User: Which surface of the bacterial peptide methionine sulfoxide reductase MsrB does this minibinder cover?

Target: MSASHDEAAQGTYGVEKTDEEWRRELSPEQYSVLREAGTERPWTGELLDEGRAGLYTCAACGAELFKSGTKFDSGCGWPSFYESIRPEAVQLLEDDSLGMVRTEVRCANCGSHLGHVFPDGFGTPTGDRYCMNSISLNFAPEA

Starting binder: RKIIEVIDKKEKKKYYINYDKEERFYLGSWLEDEEGNVYMISLDKSASEIEEMIKNGAEVIER

Here is the predicted structure of the unmutated complex.
């Protein structure tokens, strides 16, 4: 399977590229996660400890995804947010590949895999934990 | 906080759980299959599933 969820209806995403184009633009590590739905090893991501005010964007297409103000320390080993910047910034898909039901989170603009969202964000305003691969995101600090 | 490793020998999977016994919180978890692939999983569901697995004989190792 090229990207685990690349069968989207024609015209669903604002950015559509071939697998070859994505492979040229993304590092092998980025491609494995963003386009093939791999998971970054926990505790290794550069953005895990990022604490500055700013904006998290899709590493594949640059779409705005999360604000720093929704980031929290979940202890799970990946950057965690309790809310996307806007509801339509992400696409949520059912994922039952592990014999359990999870909710996959994709960038709504390009369909790239970001991670999963869980209803275990205890103590947050939403109760949600968007568990995002660090390599799926870029960070733009506030000026 | 402790990371505990739970081994499901039947399914050949390892669960890693960030656990705070005093707060009774499971703060984050992942699983690793026998090929080394990593998967994000739910804290709440992982805790419930892990407890049932332990009742059914799964091996637990504190790390």

Reply: It covers a patch of target strands carrying Arg102, Phe118, Arg129 and Cys131, along with loops carrying Arg41, Trp43, Gly75, Trp78, Met100 and Asp120. All structures and outcomes here are computed, with no experimental measurement behind them. Each step edits the parent, meaning the best binder so far.

User: Would isoleucine 41 to glutamate, with aspartate 44 to tryptophan, strengthen the binder's grip?

Reply: No, the predicted grip weakens. Binder Glu41 keeps the backbone hydrogen bond to target Arg129 but loses isoleucine's packing against Met100, while binder Trp44 touches target Asp120 as well as Phe122. A charge probably suits the greasy methionine poorly, though neither edit is isolated.

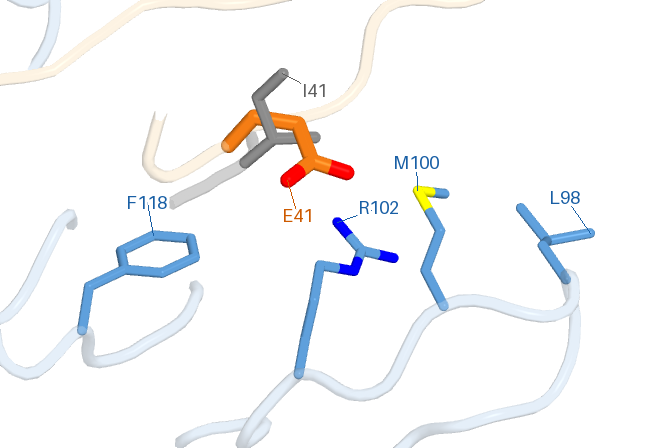
Isoleucine 41 to glutamate near target Met100 and Arg102, with the old side chain gray, the new one orange and target residues blue. In every panel, a dashed line is a polar contact in that particular model; a bond that most other predictions lack is treated as absent in the text.

User: With lysine 13 to phenylalanine, tyrosine 39 to tryptophan, methionine 40 to tyrosine and isoleucine 41 to phenylalanine, is binding tighter or looser?

Reply: Far looser, by prediction, and the binder cannot be placed reliably. The parent's Met40 nestles among target residues including Trp78, Phe118 and Cys131. A rigid ring may not fit where that flexible chain does, but the other new aromatics could share the blame.

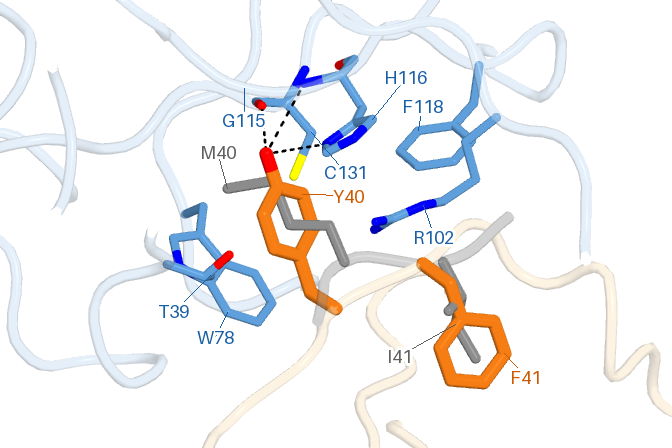
Methionine 40 to tyrosine and isoleucine 41 to phenylalanine, near target Trp78 and Phe118.

User: Before I order arginine 1 to glutamate with leucine 27 to tyrosine, do they hurt binding?

Reply: No, they are predicted to be essentially neutral. Binder position 1 has no lasting contact with either charge, and position 27 gives up only a faint touch on the target loop from Ser74 to Cys76. The parent stays.

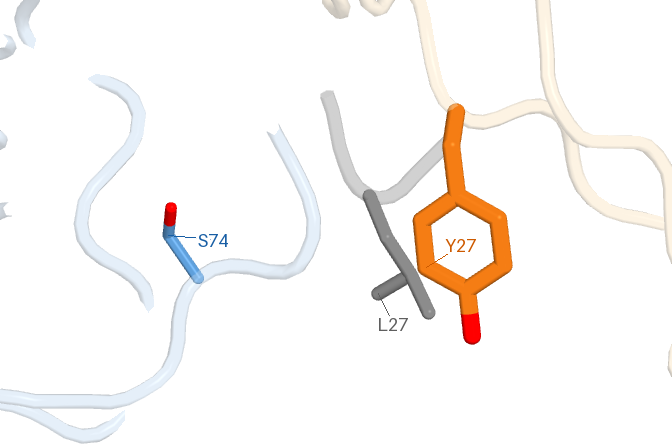
Leucine 27 to tyrosine, near target Ser74.

User: Would leucine 27 to glutamate alone strengthen the grip?

Reply: No, modelled binding stays roughly where it is, so the edit is dropped. The glutamate only grazes target Ser74, apparently finding no partner for its charge. Binder Leu43 also loses its backbone hydrogen bond to target Asp120, at no evident cost.

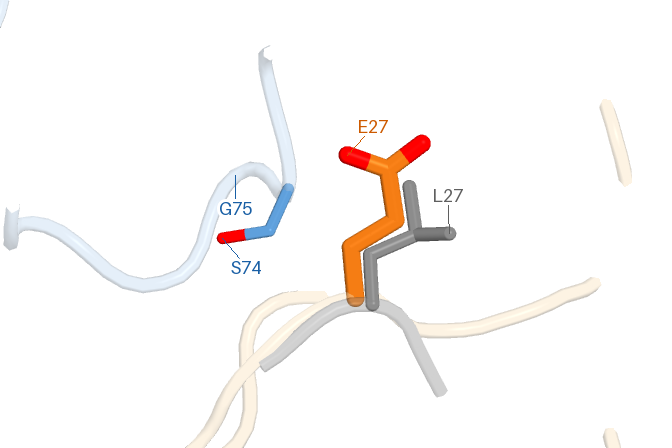
Leucine 27 to glutamate, near target Ser74 and Gly75.

User: Do asparagine 18 to leucine, leucine 27 to methionine, leucine 31 to valine and isoleucine 41 to alanine tighten or loosen binding?

Reply: They loosen it in the prediction. Binder position 18 trades a hydrogen bond to the backbone of target Gly75 for simple packing. The shorter Val31 lets go of target Leu98, and binder Ala41 only skims target Met100 and Arg129. Several small losses may be adding up.

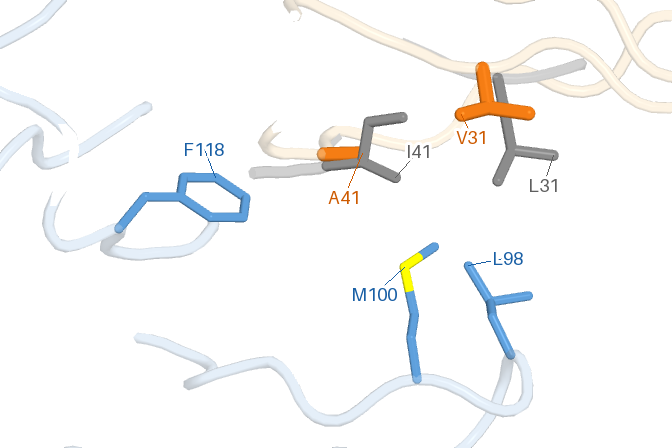
Isoleucine 41 to alanine and leucine 31 to valine, near target Leu98 and Met100.

User: Is there any harm in phenylalanine 25 to tryptophan, glutamate 32 to aspartate, tyrosine 39 to phenylalanine and aspartate 44 to histidine?

Reply: No, computed binding is about level, and the parent stands. Binder Asp32 retains the salt bridge to target Arg41, and binder Phe39 still rests on target Leu98, so the useful chemistry seems preserved. Position 25 stays off the interface, while position 44 eases away from target Phe122.

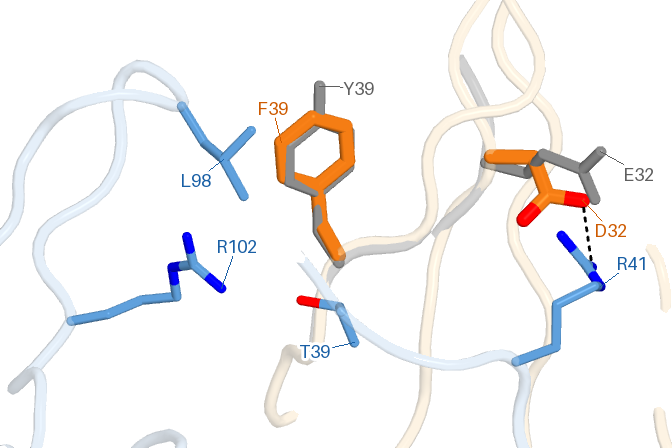
Tyrosine 39 to phenylalanine and glutamate 32 to aspartate, near target Leu98 and Arg41.

User: Would leucine 43 to tyrosine give a firmer hold?

Reply: No, the expected hold is much the same, so leucine remains. Tyrosine gives up the packing on target Asp120 and Phe122 and the backbone hydrogen bond to Asp120, which suggests those contacts contribute little.

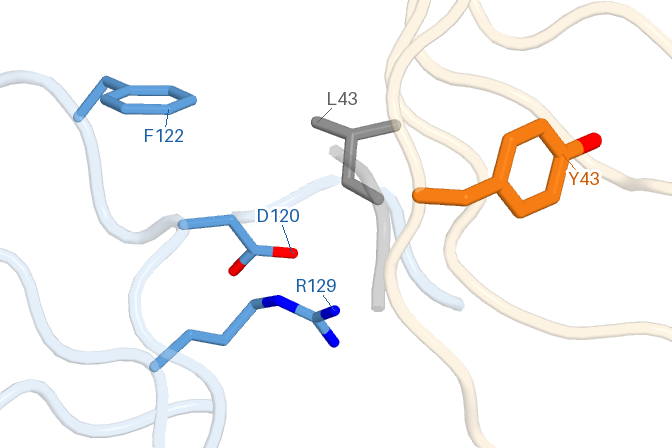
Leucine 43 to tyrosine, near target Asp120 and Phe122.

User: Is binding tighter or looser with asparagine 18 to threonine, tyrosine 39 to glutamate, serine 42 to tyrosine and leucine 43 to histidine?

Reply: Neither; it is predicted to match the parent, which is kept. Binder position 18 loses its hydrogen bond to target Gly75, while binder Glu39 and Arg1 gain salt bridges to target Arg102 and Asp73, respectively. Gains and losses may cancel.

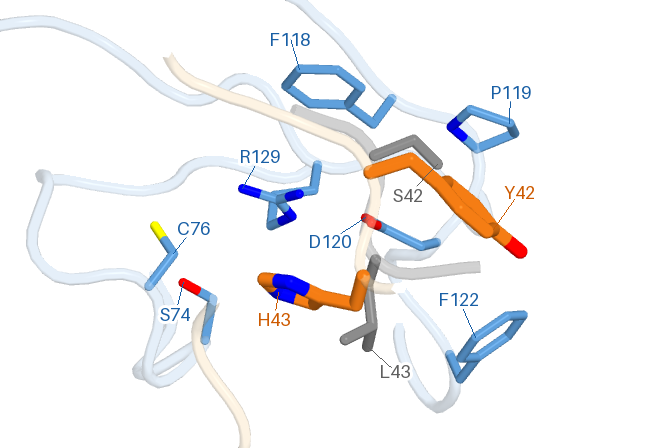
Serine 42 to tyrosine and leucine 43 to histidine, near target Phe118 and Asp120.

User: Before I order lysine 45 to glutamine, does it hurt binding?

Reply: No, it is predicted to help, and this becomes the parent. Neither side chain holds a target contact from this loop, and binder Leu43 loses its backbone bond to target Asp120. The contacts do not explain the gain.

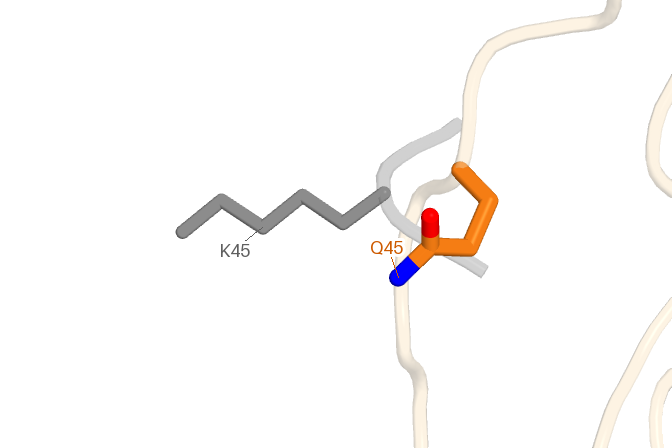
Lysine 45 to glutamine, with the old binder overlaid on the new pose and no target residue close enough to draw.

User: Would glutamate 32 to aspartate, tyrosine 39 to phenylalanine, isoleucine 41 to leucine and arginine 63 to aspartate strengthen the grip?

Reply: No, they weaken the modelled grip. Binder positions 32 and 39 keep their partners, position 63 has none, and Leu41 even gains packing on target Met100. Binder Leu31 does slip off target Leu98, but the contacts offer no clear cause.

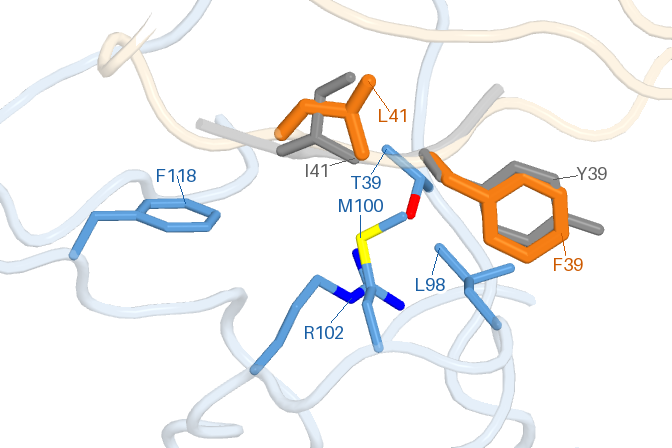
Isoleucine 41 to leucine and tyrosine 39 to phenylalanine, near target Met100 and Leu98.

User: What about asparagine 18 to tyrosine, glutamate 32 to glutamine, serine 42 to glutamine and aspartate 44 to tryptophan: tighter or looser?

Reply: Much looser, as computed. Binder Gln32, being uncharged, loses the salt bridge to target Arg41. Positions 18 and 42 lose hydrogen bonds to target Gly75 and Asp120, though they now reach target Trp43 and Pro119, and binder Trp44 finds no stable partner. The new packing probably fails to repay the lost polar contacts.

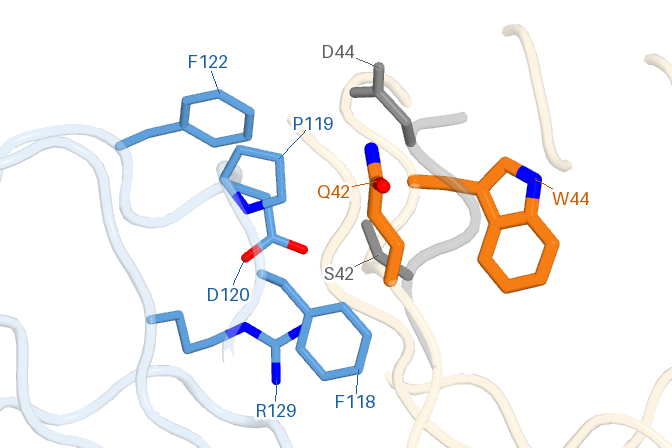
Serine 42 to glutamine and aspartate 44 to tryptophan, near target Phe118, Asp120 and Phe122.

User: Does binding suffer with asparagine 18 to valine, methionine 40 to glycine, aspartate 44 to glutamine and arginine 63 to tyrosine?

Reply: Yes, predicted binding suffers badly. Binder Gly40 keeps the backbone hydrogen bond to target Arg102 but has no side chain to fill the target pocket around Trp78, Phe118 and Cys131. That vacancy is the likeliest cause, although binder position 18 also loses its hydrogen bond.

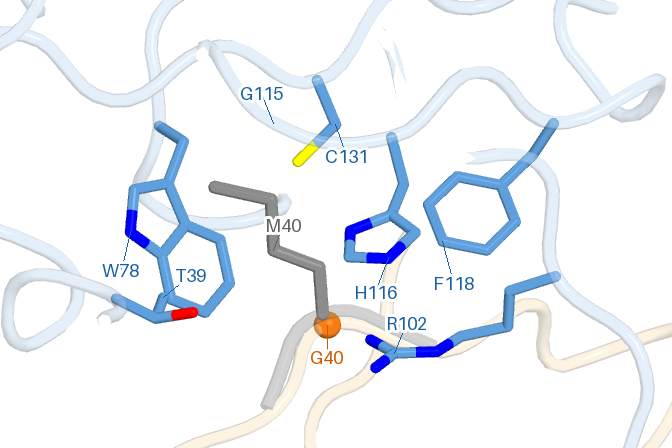
Methionine 40 to glycine, near target Trp78, Phe118 and Cys131.

User: Would aspartate 8 to glutamate, lysine 21 to proline, aspartate 44 to asparagine and glutamine 45 to lysine strengthen the grip?

Reply: Yes, greatly in the prediction, making this the parent, with Lys45 restored. None of the new residues touches the target consistently. Elsewhere, binder Ile3 settles against target Trp43 and Gly75, and binder Asn18 gains a hydrogen bond to the backbone of target Cys76, while some contacts from binder Trp30, Leu31 and Gly36 lapse. Proline might stiffen its loop and shift the fit, but no single edit can be credited.

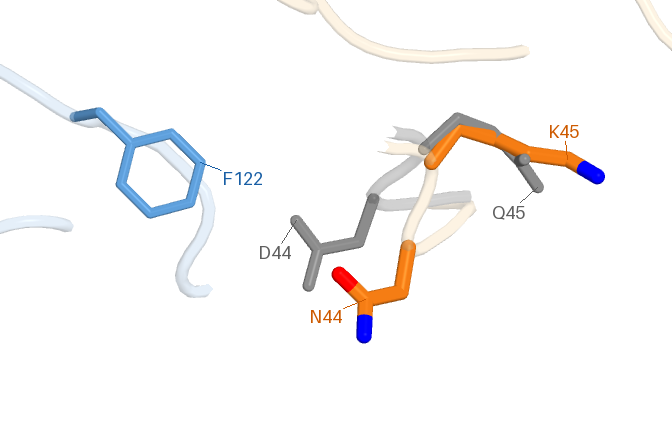
Aspartate 44 to asparagine and glutamine 45 to lysine, near target Phe122.

User: With glutamate 11 to aspartate and leucine 27 to alanine, does it bind more tightly or more loosely?

Reply: More tightly, as modelled, and both edits carry forward. Binder Ala27 still lies against target Gly75 and adds a backbone-to-backbone hydrogen bond with Cys76, while binder Tyr26 gains packing on target Asp120. A smaller side chain may let the backbones approach, though binder Asp11, off the interface, could also contribute.

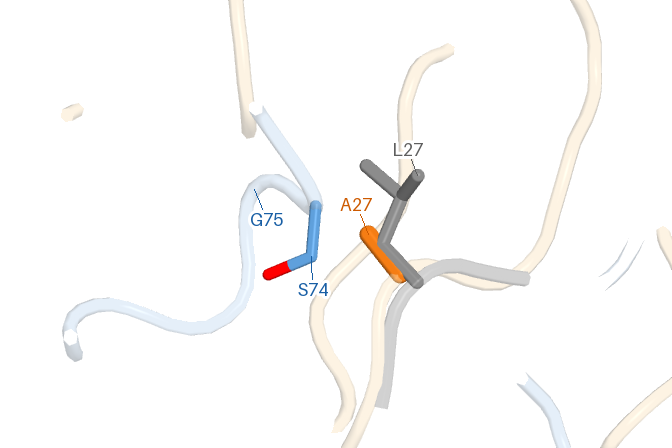
Leucine 27 to alanine, near target Ser74 and Gly75.

User: Before I order arginine 1 to tyrosine, glutamate 5 to methionine, glycine 28 to tyrosine and isoleucine 41 to tyrosine, do they hurt?

Reply: Yes, expected binding falls sharply. Binder positions 1 and 5 lose hydrogen bonds to target Asp73 and Trp43, and binder Ile3 and Asn18 lose their recent gains. Binder Tyr41 still meets target Met100, and binder Tyr28 now presses on target Asp120 and Arg129. Added bulk may tilt the binder's N-terminal end away.

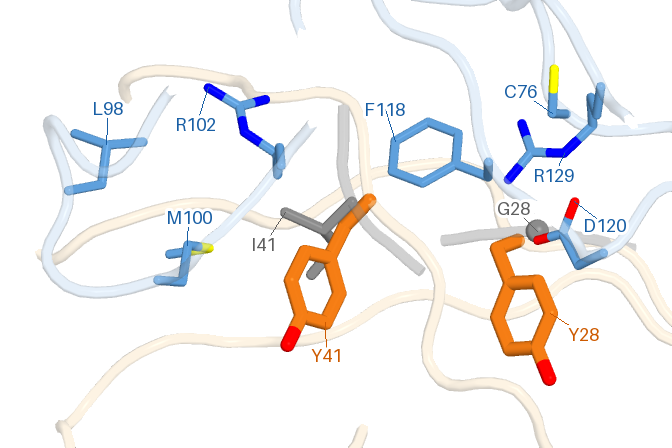
Isoleucine 41 to tyrosine and glycine 28 to tyrosine, near target Met100, Asp120 and Arg129.

User: Would tryptophan 30 to isoleucine, leucine 31 to isoleucine, methionine 40 to valine and serine 42 to arginine improve the hold?

Reply: No, the predicted hold is far weaker, with no trustworthy bound arrangement. In the parent, binder Trp30 and Met40 both lean on target Trp78, and binder Ser42 hydrogen-bonds to target Asp120. Smaller branched residues probably underfill that hydrophobic centre, and arginine may crowd its edge.

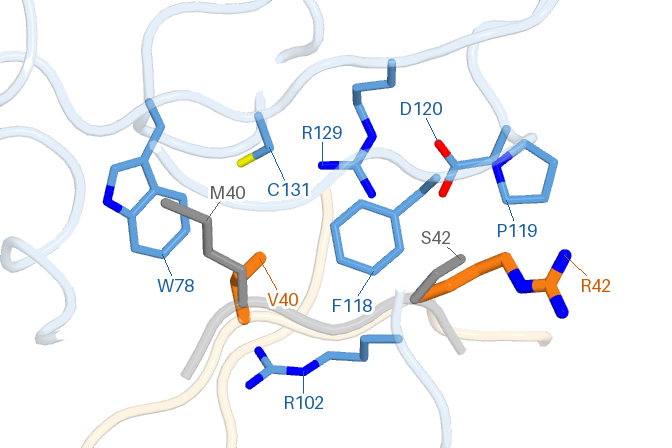
Methionine 40 to valine and serine 42 to arginine, near target Trp78, Phe118 and Asp120.

User: Which design comes out best, and what does this target want?

Reply: The best carries aspartate 8 to glutamate, glutamate 11 to aspartate, lysine 21 to proline, leucine 27 to alanine and aspartate 44 to asparagine. It is predicted to bind far better than the start, through a confidently modelled interface.

Final binder: RKIIEVIEKKDKKKYYINYDPEERFYAGSWLEDEEGNVYMISLNKSASEIEEMIKNGAEVIER

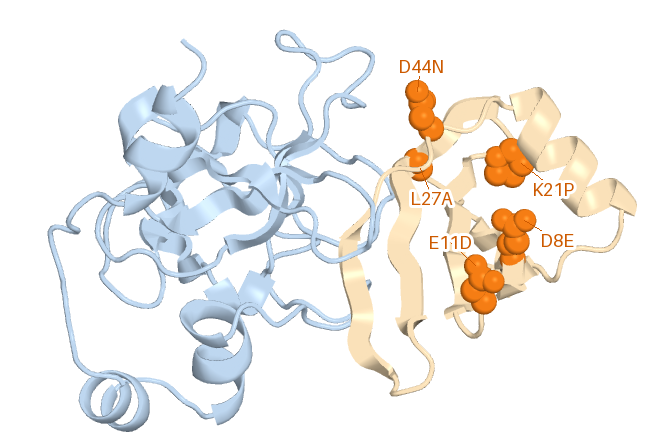
The final complex, with the target pale blue, the binder pale orange and side chains that differ from the start as orange spheres.

The predictions favor a hydrophobic centre, with flexible binder Met40 among target Trp78, Phe118 and Cys131, and binder Trp30 and Val38 over target Pro42 and Trp78. Beside it, binder Ile41 meets target Met100. Every variant replacing binder Met40 or Ile41 fares worse, though always alongside other edits.

Around that centre, they favor an acid at binder position 32 facing target Arg41, and a small polar Ser42 facing target Asp120. Along the target's Gly75 and Cys76 backbone, they favor the binder's hydrogen-bonding Asn18 and small Ala27, with binder Arg1 reaching target Asp73 and binder Ile3 and Glu5 against target Trp43. Binder position 43 is more forgiving. They disfavor combinations that shrink Met40 or make it aromatic, strip away the surrounding polar contacts, or load the interface strands with bulky rings.